Scientist: The target is a sigma-70 family RNA polymerase sigma factor from Micrococcales, possibly just one domain of it.

Target sequence: MSLQELVQRNANDLLRYFQRRLANREDAAEAYGELLLTAWKLRRKIPSDGTQGRMWLFATAHNVLRDSRRASARRLAAVDRLASDMRAMPTAVDAADSIEVRDALARLPEEDAELIRLTYWDGLASHEAASVLGINPSTARSRLARARQQLRDALEEDDTERKGTANARAAAV

Starting design, a 78-residue minibinder: LEELNKLLIPKLFEMIDEYQRAVDKLNSGNSEYLSEIFGDSDASSIEDILESILKKKMKSKIVSFIEIKEELERRLRQ

Where is the site?

Colleague: On a helical surface, where the target's nonpolar Leu3, Val7, Leu15, Leu36, Leu37 and Trp40 lie among charged residues such as Arg25, Glu34 and Lys41. The binder meets it with helices 1 and 3. All structures and effects on binding here are computed estimates, not measurements.

Scientist: Each step alters the parent, meaning the best binder so far. Is the K6A variant predicted to bind less or more avidly?

Colleague: About equally, so the parent stays. Lysine and alanine both just graze the target's Gln8, suggesting the lysine contributes little.

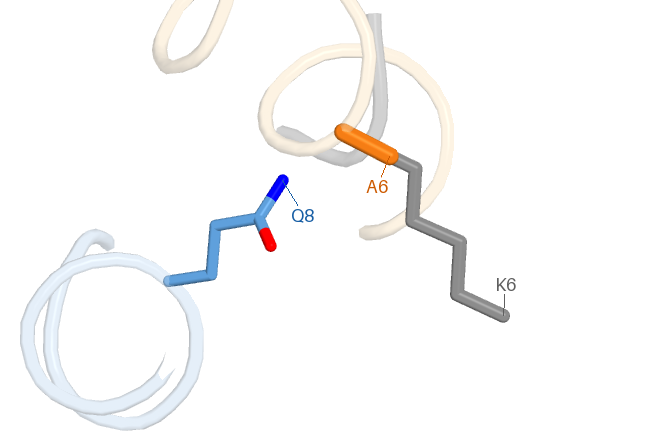
K6A beside the target's Gln8, with the old side chain gray, the new one orange and target residues blue. The close-ups each come from a single predicted structure, whose polar contacts are dashed; the text counts only contacts that most of the models share.

Scientist: Are N5S, L54V, K59Y and I66F together an improvement or a regression?

Colleague: A large predicted regression, with no reliable placement on the target. In the parent, Asn5 hydrogen-bonds to the target's Gln8 and Asn12, while the other three rest against its Leu37, Glu30 and Leu15, among others. No single swap can be blamed.

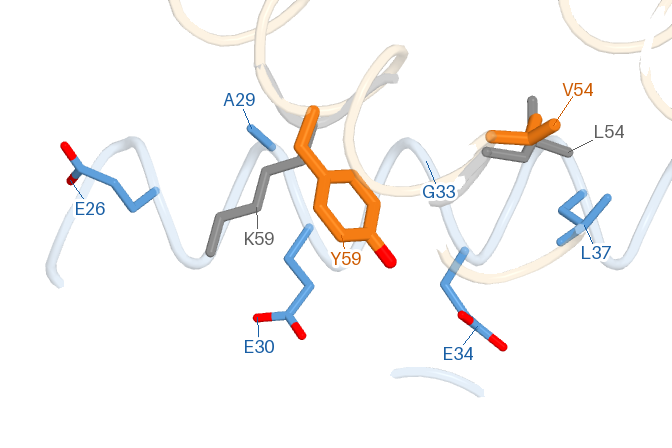
K59Y and L54V, overlaid on the parent's pose, near the target's Glu26, Glu30, Glu34 and Leu37.

Scientist: What is the net effect of I16Q, in helix 1?

Colleague: A net loss in predicted binding. Glutamine still touches the target's Trp40, but a polar amide probably suits that ring less than isoleucine does. The binder's Leu54 and Met58 also lose contact with the target's Leu37 and Leu36.

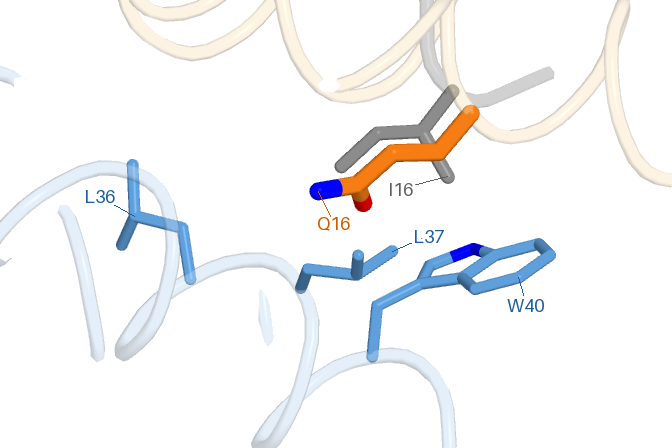
I16Q with the target's Leu36, Leu37 and Trp40.

Scientist: What does K6R do to binding?

Colleague: Nothing notable in the prediction, so it isn't kept. Arginine retains the positive charge and, like lysine, only brushes the target's Gln8.

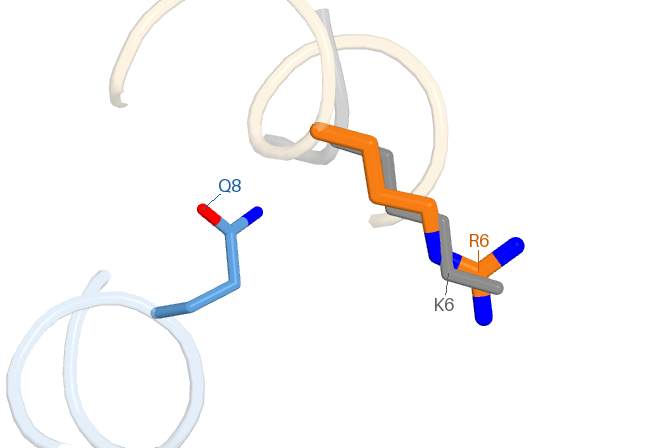
K6R beside the target's Gln8.

Scientist: Does M58D, in helix 3, bind less or more avidly?

Colleague: Far less avidly, by prediction, and its position becomes uncertain. Methionine lies against the target's Gly33 and Leu36. Aspartate would bring a charge to that nonpolar patch, probably shedding water with no partner to compensate.

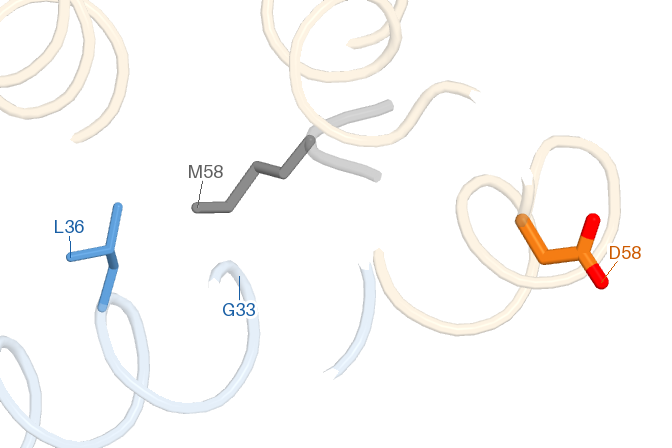
M58D, overlaid on the parent's pose, with the target's Gly33 and Leu36.

Scientist: Is combining Q20L, K55H, I66T and E67D an improvement or a regression?

Colleague: A severe computed regression, without a trustworthy pose. The parent's Lys55 and Glu67 form salt bridges with the target's Glu34 and Arg25, which shorter replacements might not sustain. But the side chains facing the target's Trp40 and Leu15 change too, so the cause is unresolved.

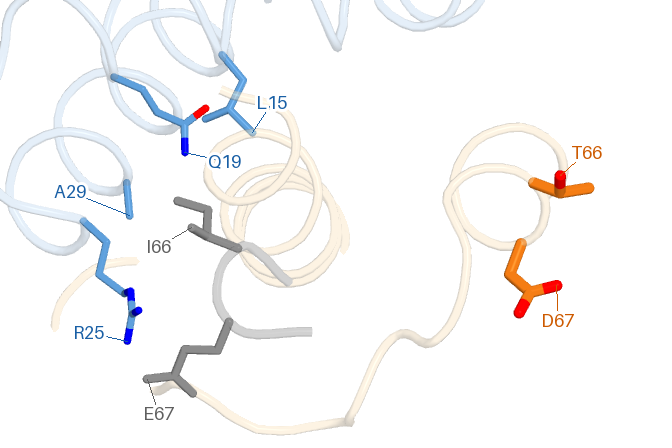
I66T and E67D, overlaid on the parent's pose, near the target's Leu15, Gln19, Arg25 and Ala29.

Scientist: What is the net effect of P10S, Q20V, I66K and E70Y?

Colleague: A large predicted loss, with no dependable docking. Tyrosine cannot replace Glu70's salt bridge to the target's Arg25, and lysine at 66 would put a like charge near that arginine. Either could matter, as could the helix 1 swaps.

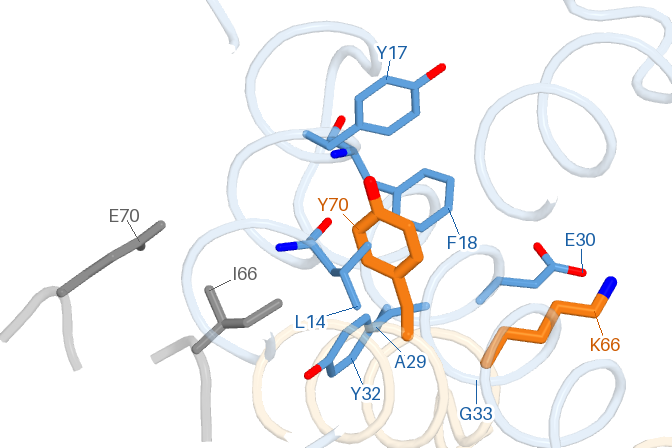
I66K and E70Y, overlaid on the parent's pose, with target residues including Tyr17, Phe18, Ala29 and Tyr32.

Scientist: What does I62Y do?

Colleague: It sharply weakens predicted binding and leaves the pose in doubt. Isoleucine fits against the target's Ala29 and Tyr32. I infer that there is too little room for a tyrosine ring.

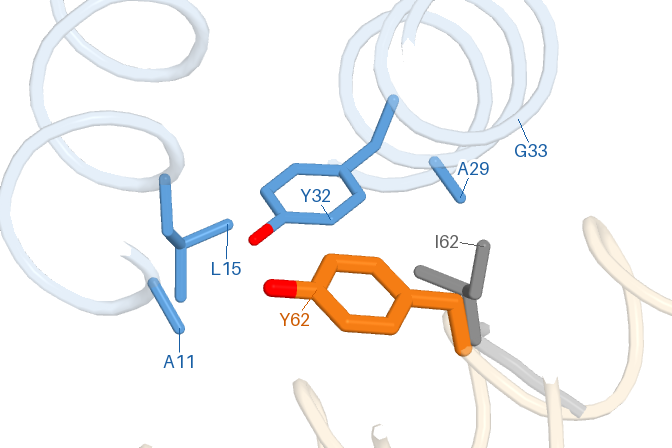
I62Y among the target's Ala11, Leu15, Ala29, Tyr32 and Gly33.

Scientist: Does K59F bind less or more avidly?

Colleague: Less avidly, in the model. Phenylalanine touches the same target residues, Glu26, Ala29 and Glu30, while the binder's Val63 loses Glu26. Lysine's positive charge probably suits this acidic patch better, even without a salt bridge.

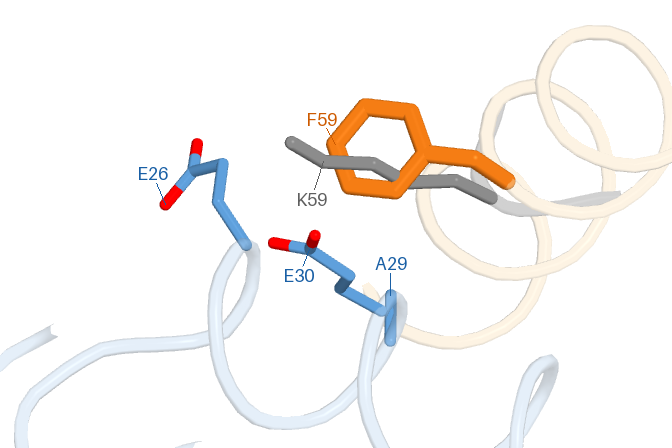
K59F against the target's Glu26, Ala29 and Glu30.

Scientist: Is I16L an improvement or a regression?

Colleague: A large predicted improvement, and it becomes the parent. Leucine keeps the target's Trp40 and also reaches its Leu37. The binder's Tyr19 now meets that Leu37, and its Gln20 hydrogen-bonds to Trp40, though a few contacts elsewhere disappear. Leucine branches farther from the backbone than isoleucine, which plausibly gives a better fit while staying nonpolar.

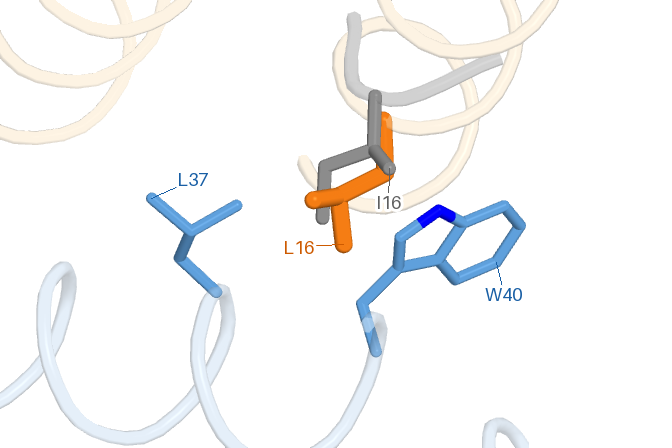
I16L with the target's Leu37 and Trp40.

Scientist: What is the net effect of F13L on this parent?

Colleague: A large loss in computed binding. Phenylalanine spans the target's Leu3, Gln4, Val7 and Trp40, whereas leucine keeps only Gln4. The new contacts from the binder's Tyr19 and the Gln20 hydrogen bond vanish too, despite some gains elsewhere. Leucine seems too small to fill this space.

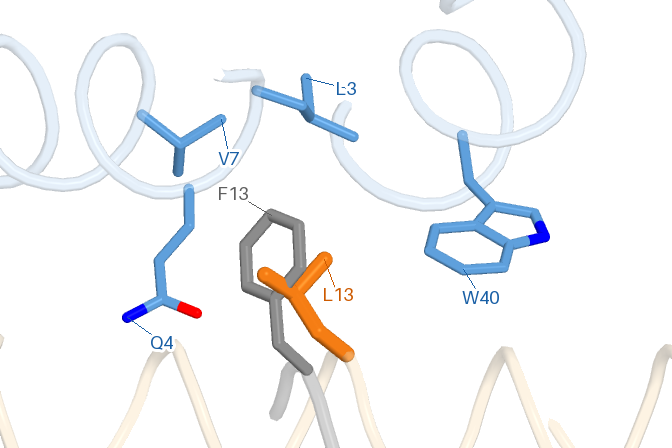
F13L among the target's Leu3, Gln4, Val7 and Trp40.

Scientist: What does K6R do with Leu16 in place?

Colleague: Predicted binding holds steady, and the parent is unchanged. Either side chain again just skims the target's Gln8.

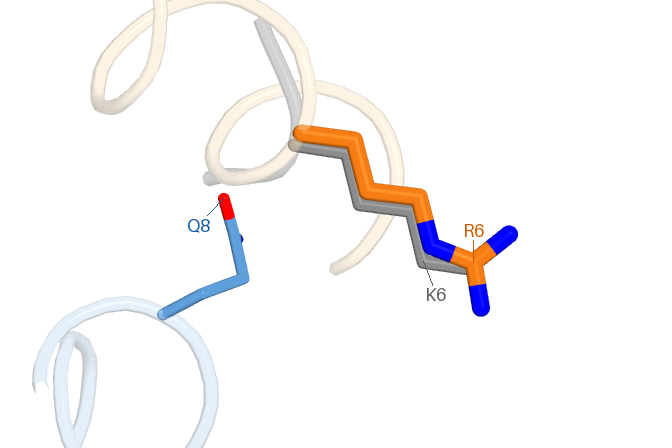
K6R next to the target's Gln8.

Scientist: With L16V, K59R, I66R and E73R, is binding less or more avid?

Colleague: It is expected to be far less avid, and the binder can't be placed with assurance. Valine may fall short of the target's Leu37 and Trp40, and arginine at 66 would put a charge where isoleucine meets the target's Leu15 and Arg25. The swaps' effects can't be separated.

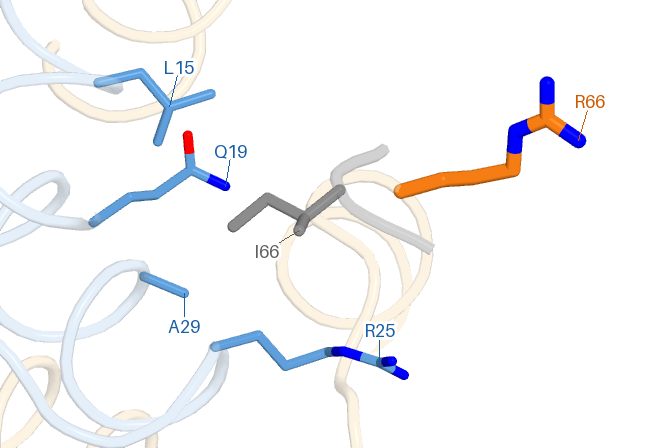
I66R, overlaid on the parent's pose, near the target's Leu15, Gln19, Arg25 and Ala29.

Scientist: Are N5Q, K6R, P10E and K69R an improvement or a regression?

Colleague: A predicted improvement, so all four carry forward. Gln5 hydrogen-bonds to the backbone of the target's Gln8, and Arg6 now lies against that residue, adding a backbone hydrogen bond. Glu10, like proline, has little contact. Arg69 keeps lysine's hydrogen bond to the target's Asn12 and adds its Gln19, though it remains near the like-charged target Arg16. The binder's Ile66 and Glu70 also reach that Gln19. The richer polar network may explain the gain, but no swap earns individual credit, and K6R alone is neutral.

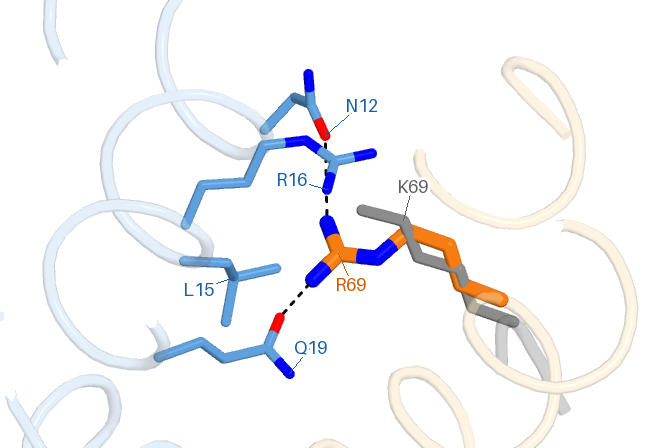
K69R with the target's Asn12, Leu15, Arg16 and Gln19.

Scientist: What is the net effect of Q20L, M58A, I66D and E73Q?

Colleague: A heavy predicted loss, with no credible pose. Leucine cannot make Gln20's hydrogen bond to the target's Trp40, nor glutamine Glu73's salt bridge to the target's Arg16. Nonpolar bulk also goes from binder positions 58 and 66. Any of these could contribute.

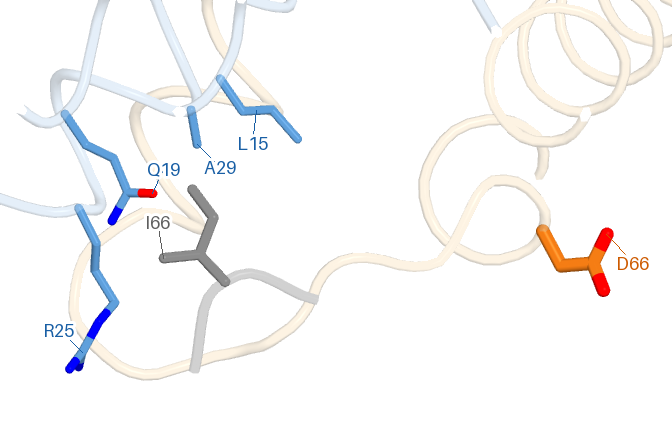
I66D, overlaid on the parent's pose, near the target's Leu15, Gln19, Arg25 and Ala29.

Scientist: What do F13T, K55H, E67Y and E70L do?

Colleague: They greatly weaken modelled binding and leave the placement unsettled. Threonine is smaller still than the leucine that fares poorly at 13, and the other swaps replace salt-bridge partners of the target's Glu34 and Arg25. Their shares of the loss are unknown.

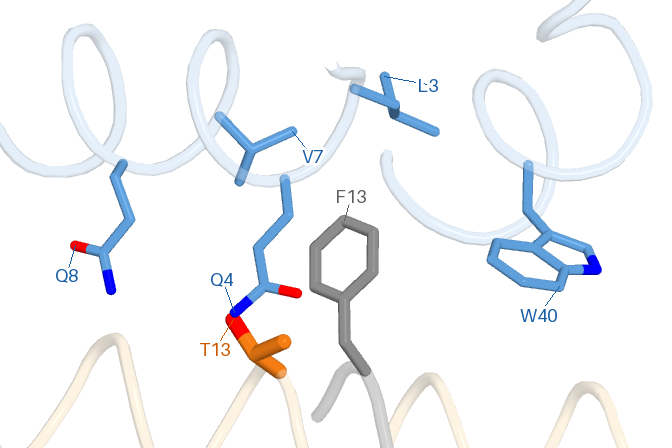
F13T, overlaid on the parent's pose, among the target's Leu3, Gln4, Val7, Gln8 and Trp40.

Scientist: Which design is best overall?

Colleague: The one carrying I16L plus N5Q, K6R, P10E and K69R. It is predicted to bind far better than the start, with a confidently modelled interface.

Final sequence: LEELQRLLIEKLFEMLDEYQRAVDKLNSGNSEYLSEIFGDSDASSIEDILESILKKKMKSKIVSFIEIREELERRLRQ

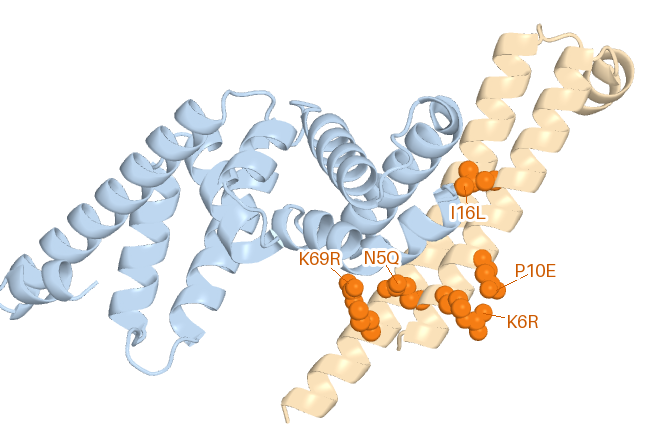
The final complex, with the target pale blue, the binder pale orange and side chains that differ from the start as orange spheres.

Scientist: So what does this target want from a binder?

Colleague: The predictions favor a closely fitted nonpolar core. On helix 1, that means a large aromatic, Phe13, against the target's Leu3, Val7 and Trp40, and Leu16 across its Leu37 and Trp40. On helix 3, it means Met58 over the target's Gly33 and a compact Ile62 against its Ala29 and Tyr32.

Around that core, they favor Lys59 by the target's acidic patch. The best design also pairs Lys55 with the target's Glu34, pairs Glu67 and Glu70 with its Arg25, and hydrogen-bonds through Gln5, Gln20 and Arg69, though none of these is tested alone. Binder position 6 is tolerant.

The predictions argue against shrinking binder position 13, making 16 polar, putting aspartate at 58, or placing aromatic rings at 59 or 62. Every variant replacing the binder's Ile66 fares much worse, but always alongside other swaps, so keeping it is only a precaution.